The target was a DUF4410 domain-containing protein from a Gammaproteobacteria bacterium.

Target sequence: MKNLLMAVVLLGVAGCTSTNMRVEHEYVHSDQDRFAYDIVTAVSVTDIGLSIFTLRLDQSLKQLDIDASEGATKTARITFIRYYVRHGATRVFAGIAAGVDKIVTNVEIIDNQTGQAVSKFVVSSTNPSAIWTAKGLIQQHADKIANYLKSGAT

Starting binder: SRRARPATEEEAREINRREIEKEFPRFKALYRAFAAAGDAAMVAEVLFEFRRFFEEYGDEASYRRYLPLLLQ

Folding the sequences together gives this model.
């Protein structure tokens, strides 16, 4: 009962978490897949935001052993379609405004041999309540992408 | 073609330096305004967010360098 209650509470909190994902076309996982990525900014994204995102994405892909250091079989095309992240003094006024910061990316997985998209998903992140950081929000978004590239759908 | 890649150590330091330089005057203006108004709660919020900003984009040395300048 306690573990089931914690699982139900975590699922409810996961519905309120800073990051979620909607899969439009499932990625069928292959243990041989290694990922390069392209970043497309359809909206303005700050240099600091891109720096945090790309550094973390690289780290996560390497830690999951799916990075492209010895070549890539797939490319994740990551398109920023929403980006509003408060990084500085403006946080003084909006420290209690949950859900105001937002990152949304479309992600397409391209098969490098065929050039065709084989998967498509959307990752959305919002600030959790008052304990969030801008860096943490961006890093969590990158980790969500990397974890799906690692696991896919069965 | 890739549009973005991880920043080099030097690029990341420069990006962070620019962010600190851009944001410091904004923090200082808020500090001065709330201190002049006698708004202790908002002064505390400015100091809290200032520390957190340096945790994200700076280091202990830069925080110690900028903090006295904020409090002037």
């Amino acid at each position: 009962m306690k573990n089931l209650l914690m699982a139900v509470v975590l699922l409810g909190v996961a519905g309120c978490t800073s990051t979620n994902m909607r899969v439009e076309h499932e990625y069928v996982h292959s243990d041989q897949d290694r990922f390069a990525y392209d970043i497309v900014t359809a909206v303005s994204v700050t240099d600091i935001g891109l720096s945090i995102f790309t550094l973390r994405l690289d780290q996560s892909l390497k830690q999951l052993d799916i990075d492209a250091s010895e070549g890539a079989t797939k490319t994740a095309r990551i398109t920023f379609i929403r980006y509003y992240v408060r990084h500085g003094a403006t946080r003084v006024f909006a420290g209690i405004a949950a859900g105001v910061d937002k990152i949304v990316t479309n992600v397409e997985i391209i098969d490098n041999q065929t050039g065709q998209a084989v998967s498509k998903f959307v990752v959305s992140s919002t600030n959790p309540s008052a304990i969030w950081t801008a860096k943490g929000l961006i890093q969590q978004h990158a980790d969500k992408i990397a974890n799906y590239l690692k696991s896919g759908a069965t | 073609s890739r549009r973005a890649r991880p920043a080099t150590e030097e690029e990341a330091r420069e990006i962070n330096r620019r962010e600190i330089e851009k944001e410091f005057p904004r923090f200082k203006a808020l500090y001065r305004a709330f201190a002049a108004a006698g708004d202790a709660a908002m002064v505390a919020e400015v100091l809290f967010e200032f520390r957190r900003f340096f945790e994200e984009y700076g280091d202990e040395a830069s925080y110690r360098r900028y903090l006295p300048l904020l409090l002037q």

All structures here were modelled, so every effect on binding is a prediction rather than a measurement.

The first variant made the binder edits Ala7Val and Glu45Asp and scored about level with the start, which remained the parent sequence. Ala7, in the N-terminal loop, had only grazed the target, whereas valine rested against target Ser51 and Leu55. In helix 2, Asp45 traded a marginal contact with target Val92 for one with target Lys2. The added contacts brought no clear predicted benefit.

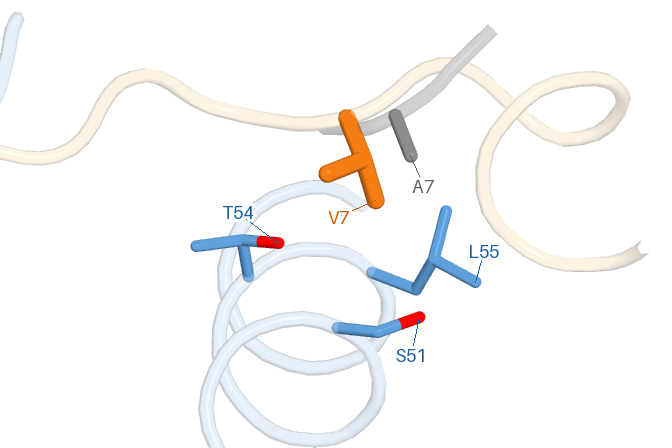
Ala7Val beside target Ser51, Thr54 and Leu55, with the old side chain in gray, the new one in orange and target residues in blue. Dashes in these pictures mark polar contacts in a single prediction; the description keeps to bonds found in a majority of the models.

With Arg5Gln, Ala12Glu and Glu49Ser, computed binding went down. Glu12 in helix 1 formed a salt bridge with target Lys135, but Ser49 in helix 2 lost the one to target Arg91, and Gln5 had no stable partner. The binder also shifted, pulling its Ala4 away from target Ile39 and its Ile15 away from target Asp47 and Ile48. These losses may have outweighed the new charge pair.

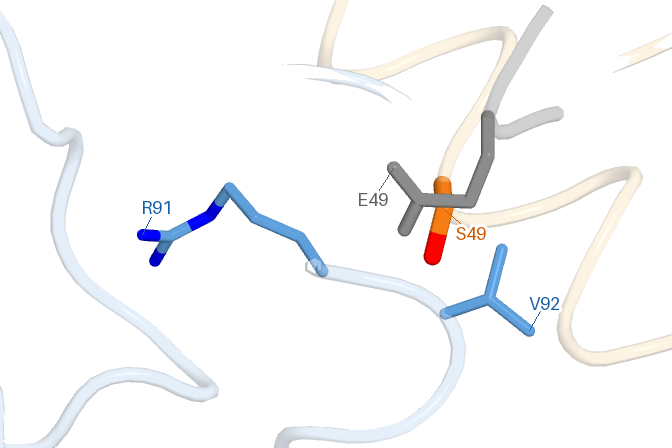
Glu49Ser with target Arg91 and Val92.

Ser1Gln, Glu23Gln and Glu45Tyr scored far below the parent sequence, and the binder could not be placed reliably. Of the replaced residues, only Glu23 in helix 1 had been well engaged, lying against target Gly88 and hydrogen bonding to the backbone of target Ala89. A neutral amide may accept that bond less well than a carboxylate, though the edit was not tested alone.

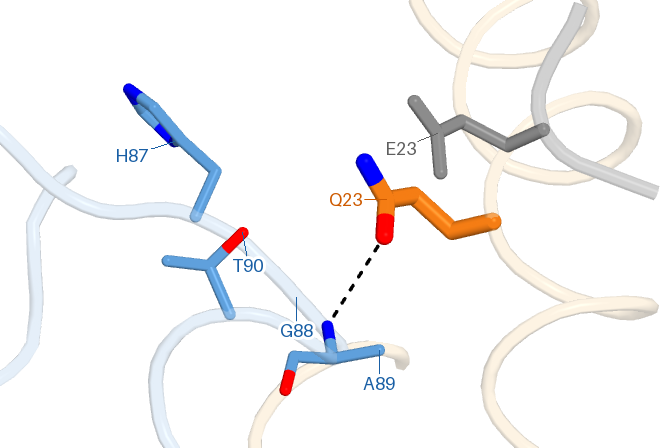
Glu23Gln near target His87, Gly88, Ala89 and Thr90.

The modelled interface improved with Ser1Asn and Glu45Lys, and this variant became the parent sequence. Ser1 had lacked a steady partner, while asparagine reached target Val40 and Ala42. Lys45 lay against target Val92, plausibly because its long aliphatic stem suits a nonpolar neighbor. Binder Ala12 also met target Leu55. Either edit could have supplied the gain.

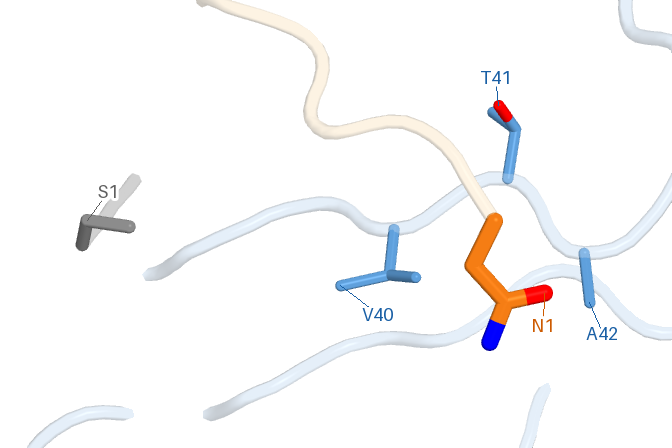
Ser1Asn with target Val40, Thr41 and Ala42, the old binder laid onto the new pose.

Ala7Pro, Glu19Leu and Glu56Met raised computed binding, and all three were carried forward. Pro7 kept the contact with target Ser51 and added Leu55, giving up a backbone hydrogen bond to target Thr54, while binder Pro6 settled against target Leu55 and Asp58. In helix 1, Leu19 replaced a charge beside target Ile48 with a better-matched hydrocarbon. Near the end of helix 2, Met56 stayed against target Thr133 and Lys135 without the glutamate's hydrogen bond to Thr133. Nonpolar contact apparently made up for these losses and for lost backbone bonds to target Ile39 and Thr41.

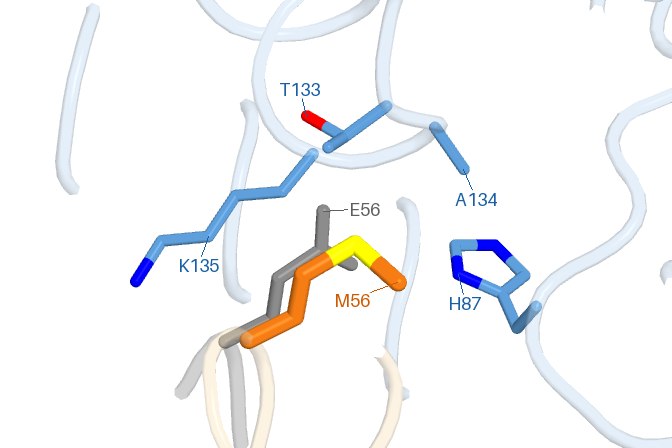
Glu56Met among target His87, Thr133, Ala134 and Lys135.

Ile15Val, Leu30Ile and Glu49Val left computed binding essentially unchanged and were not adopted. In helix 1, the shorter Val15 held target Asp47 and Ile48 but lost Ser51, and Ile30 held target Ala89 and Phe93 but lost Val92. Val49 still touched target Arg91 and Val92, suggesting that the glutamate's salt bridge was dispensable.

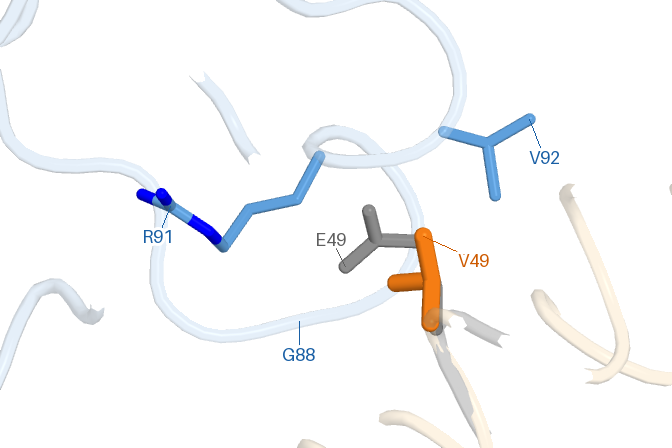
Glu49Val facing target Gly88, Arg91 and Val92.

Ile15Val and Glu49Val, this time with Asp59Leu, scored above the parent sequence and replaced it. The valines made the same contacts as in the previous variant. Leu59, in the loop after helix 2, only brushed target Ile48, where aspartate had had no stable partner. Nearby, binder Arg52 gained hydrogen bonds to the backbone of target Ala130 and Trp132, and binder Met56 reached target His87. The difference from the previous variant lay in adding Leu59, keeping Leu30, or both, and may have acted through these neighboring contacts.

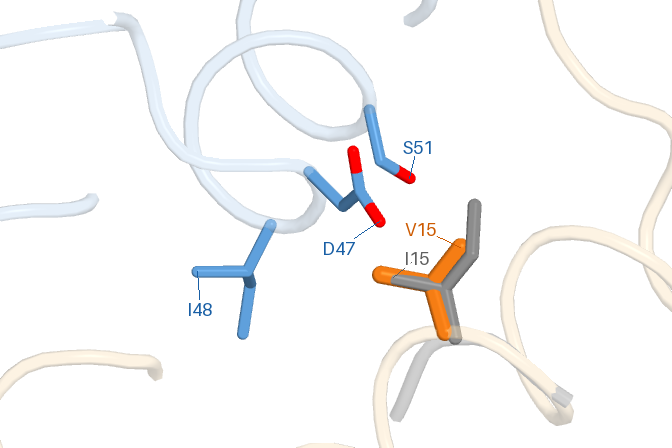
Ile15Val against target Asp47, Ile48 and Ser51.

The modelled interface deteriorated sharply with Ala4Val, Met42Tyr and Phe53Trp, leaving no dependable binding mode. Ala4 had rested on target Tyr37 and Ile39, with a backbone hydrogen bond to Tyr37. In helix 2, Met42 had skimmed target Val92 and Phe93, and Phe53 had lain over target His87 and Gly88. Every replacement was larger, so crowding was a plausible cause.

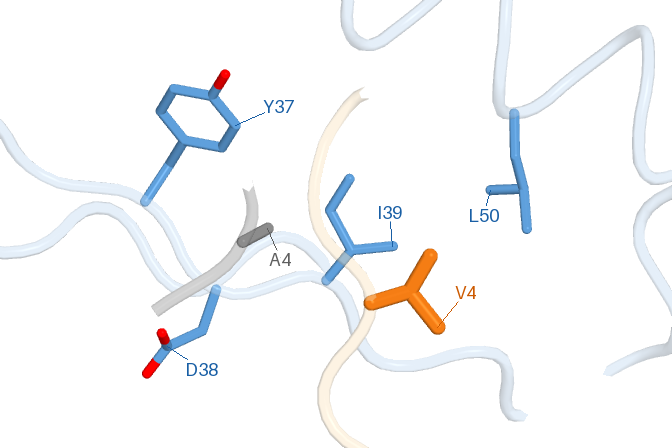
Ala4Val near target Tyr37, Asp38 and Ile39, the variant laid onto the earlier pose.

Arg3Leu, Pro7Ile and Phe53Trp also scored far below the parent sequence, with the binder's placement uncertain. The loop edits replaced an arginine touching target Ala36 and a proline touching target Ser51 and Leu55. Trp53, shared with the previous variant, may have been too bulky for the surface at target Gly88, but it was never isolated.

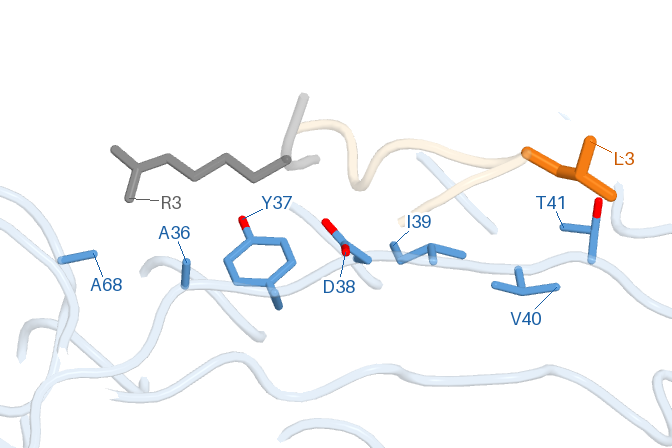
Arg3Leu along the target segment from Ala36 to Thr41, the variant laid onto the earlier pose.

Computed binding fell steeply with Pro6Tyr, Pro7Lys and Lys45Leu, and no trustworthy complex emerged. Both prolines had flanked target Leu55 and probably stiffened the loop. In the parent sequence, Lys45 touched target Val92 and Ile96 and hydrogen bonded to the backbone of target Val92 and Ala94, which a leucine side chain cannot do.

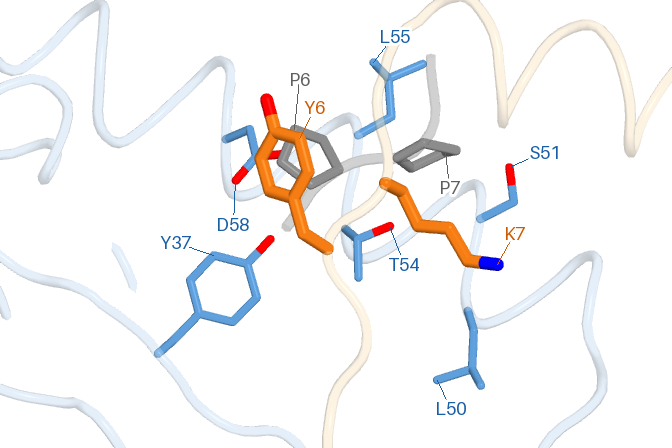
Pro6Tyr and Pro7Lys near target Ser51, Thr54, Leu55 and Asp58.

Arg5Asp, Met42Leu and Gly58Trp sent computed binding far down, again without a credible placement. All three original residues had been peripheral, so their contacts did not explain the drop. Gly58, just past helix 2 and near target Lys135, may have allowed a turn that tryptophan could not easily adopt.

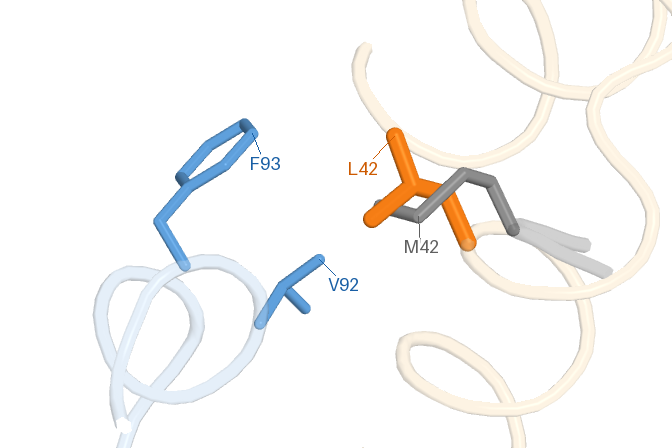
Met42Leu beside target Val92 and Phe93, the variant laid onto the earlier pose.

A variant with Arg52Glu, Met56His and Leu59Ala scored below the parent sequence. Glu52 formed a salt bridge with target Arg91 but gave up the backbone bonds to target Ala130 and Trp132. His56 kept only target Thr133, losing His87 and the backbone pairing with Ala134 and Lys135, and Ala59 had no steady contact. The charge pair appeared to be a poor exchange for that network.

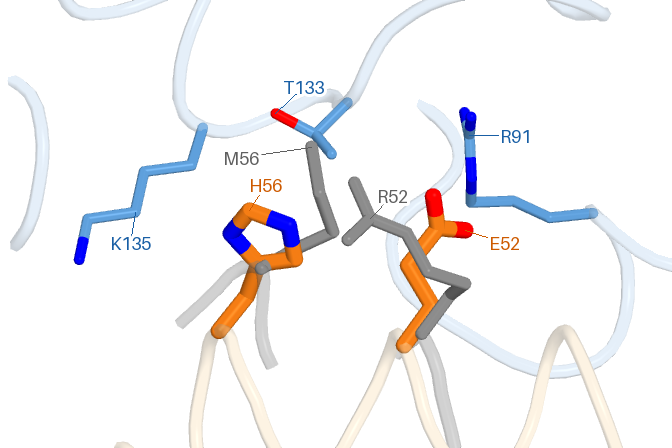
Arg52Glu and Met56His with target Arg91, Thr133 and Lys135, the old binder laid onto the new pose.

Lys45Phe and Met56Glu made the modelled interface deteriorate greatly. Phe45 still touched target Val92 but lost Ile96 and the lysine's hydrogen bonds. Glu56 bonded to the backbone of target Ala134 and Lys135 yet no longer met target His87, and binder Arg52 lost its backbone partners. Staying in contact at both edited sites was not enough, perhaps because the surrounding bonds had loosened.

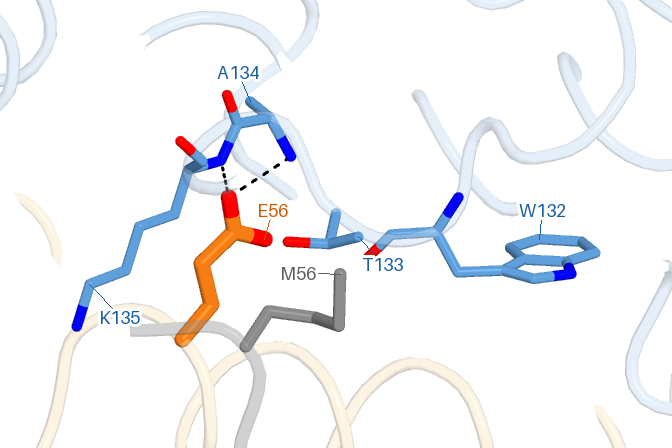
Met56Glu beside target Trp132, Thr133, Ala134 and Lys135, the old binder laid onto the new pose.

With Ala4Gln, Leu19Phe and Arg52Lys, computed binding dropped a long way. Gln4 touched target Asp38 instead of Tyr37 and Ile39, as though the loop had slid along the strand. Phe19 kept target Ile48 and reached His87, while binder Phe53 and Met56 both lost that histidine, possibly displaced by the new ring. Lys52 found no stable partner, suggesting that positive charge alone could not replace arginine's branched set of hydrogen bond donors.

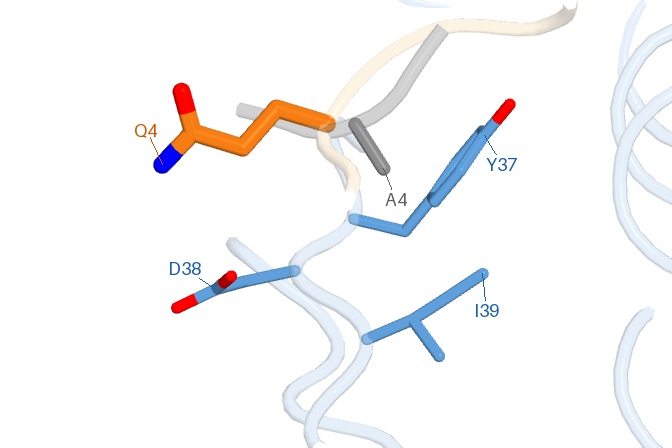
Ala4Gln against target Tyr37, Asp38 and Ile39.

Lys45Tyr, Val49Glu and Met56Glu together scored far below the parent sequence. Tyr45 kept target Val92 and bonded to the backbone of target Arg91, but lost Ala94 and Ile96. Glu49 touched the same residues as valine without regaining its salt bridge, and Glu56 paired with target Arg91 instead. Binder Arg52 now lay close to that like charge, and binder Phe53 and residue 56 both left target His87, which may have cost more than the salt bridge returned.

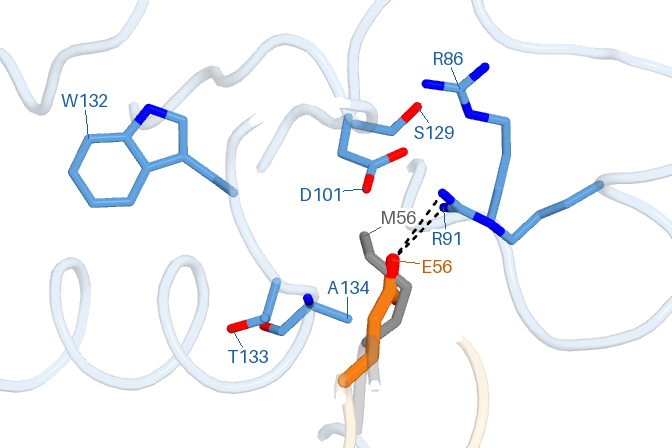
Met56Glu among target Arg91, Trp132, Thr133 and Ala134.

The modelled interface deteriorated badly with Arg2Asn, Pro6Thr and Leu19Ile, and the binder's position became uncertain. Arg2 had been only marginally in touch with target Asp38. Threonine may have loosened the loop where Pro6 met target Leu55 and Asp58, or isoleucine's branching may have fitted target Ile48 less well.

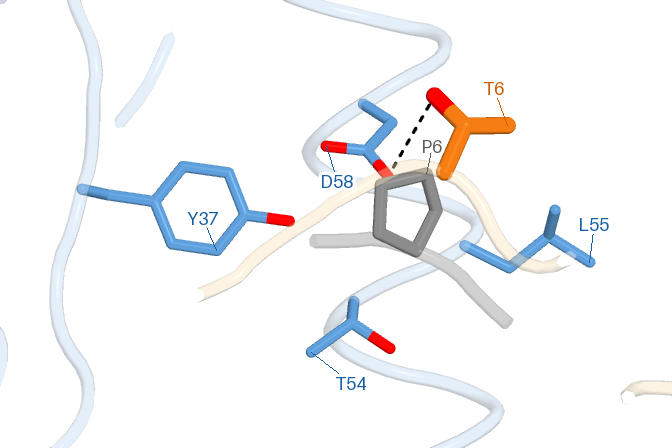
Pro6Thr near target Tyr37, Thr54, Leu55 and Asp58.

Ala12Ile and Phe27His, both in helix 1, lowered computed binding greatly and gave no reliable complex. Ala12 had sat just within reach of target Ser51 and Leu55, where isoleucine may have lacked room. Phe27 had covered target Gly88 and Ala89, a surface that probably suited it better than a smaller, polar histidine.

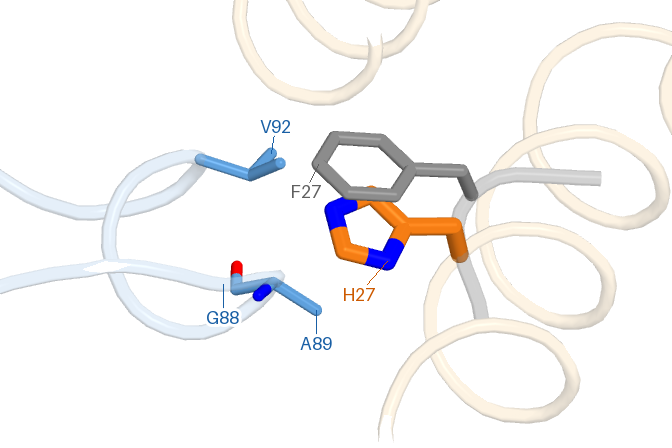
Phe27His over target Gly88, Ala89 and Val92.

Computed binding went down with Ala4Gln and Met56Gln. Gln4 again left target Tyr37 and Ile39 for Asp38. Gln56 held target Thr133 and Lys135 but lost its packing against His87 and Ala134. The binder's N-terminus made new backbone bonds and a salt bridge, which apparently did not compensate, particularly as binder Lys45 and Arg52 lost their bonds to target Ala94 and Ala130, respectively.

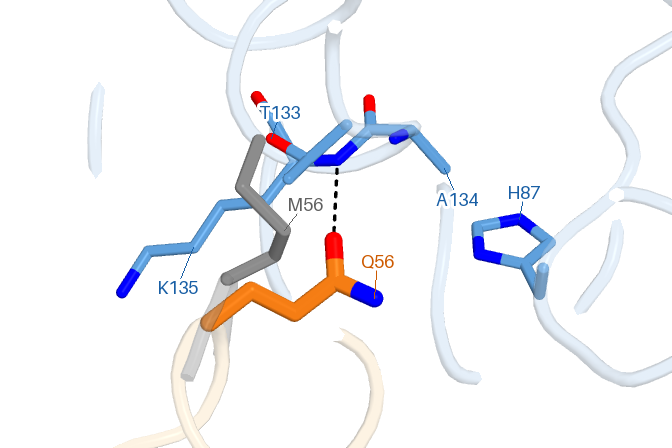
Met56Gln with target His87, Thr133, Ala134 and Lys135, the old binder laid onto the new pose.

Ala4Leu, Arg5Glu and Tyr57Phe scored far below the parent sequence, with no convincing placement. The edits enlarged the residue against target Tyr37 and Ile39, reversed a peripheral charge, and removed the hydroxyl from a helix 2 ring lying among target Ile48, His87 and Ala134. Tyr57 had hydrogen bonded to that histidine in some models, though not in the parent sequence, so the hydroxyl's role remained unclear.

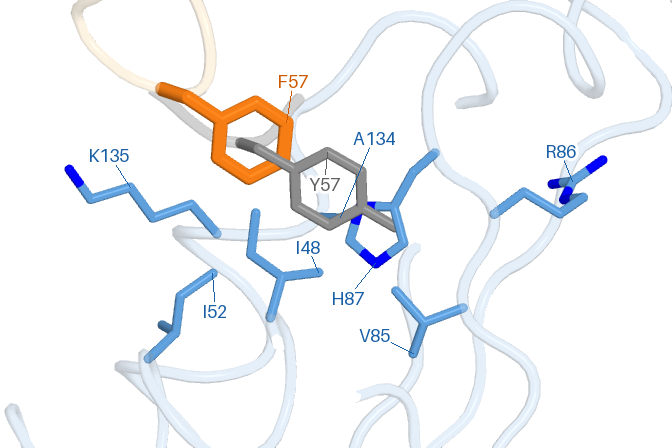
Tyr57Phe among target Ile48, Ile52, His87 and Ala134.

The best design was the variant that introduced Asp59Leu. It carried Ser1Asn, Ala7Pro, Ile15Val, Glu19Leu, Glu45Lys, Glu49Val, Glu56Met and Asp59Leu, and it scored far above the start, with a confidently predicted interface.

Final binder: NRRARPPTEEEAREVNRRLIEKEFPRFKALYRAFAAAGDAAMVAKVLFVFRRFFEMYGLEASYRRYLPLLLQ

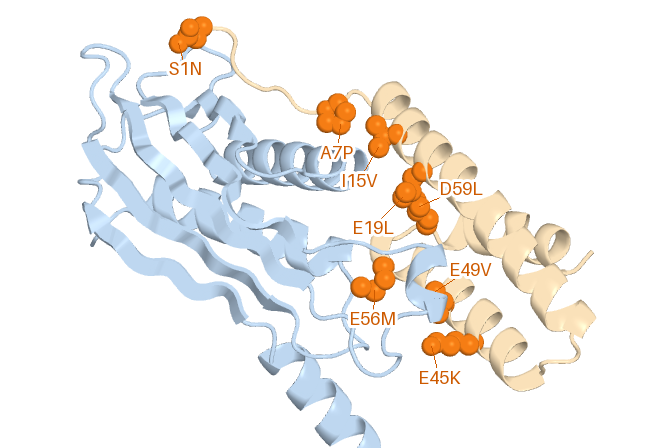
The whole final complex, with the target in pale blue, the binder in pale orange and side chains that differ from the start as orange spheres.

The predictions favored mostly nonpolar coverage of this target, secured by hydrogen bonds to its backbone. On the binder's loop, that meant a small Ala4 against target Tyr37 and Ile39, and prolines 6 and 7 at target Leu55. Aliphatic side chains at binder positions 15 and 19 suited target Ile48. The target stretch from His87 to Phe93 was covered by the binder's aromatic Phe27, Phe34, Phe53 and Tyr57 and its aliphatic Leu30, Val46 and Val49. The favored polar anchors were binder Glu23 at target Ala89, Lys45 at target Val92 and Ala94, and Arg52 at target Ala130 and Trp132. A flexible, nonpolar Met56 spanned target His87, Thr133 and Ala134.

The predictions argued against enlarging binder residues 4 and 53, removing the prolines, replacing Lys45 or Arg52, making residue 56 polar, and trading backbone bonds for a salt bridge to target Arg91. Because edits always came in groups, each of these preferences remained an inference from combined changes.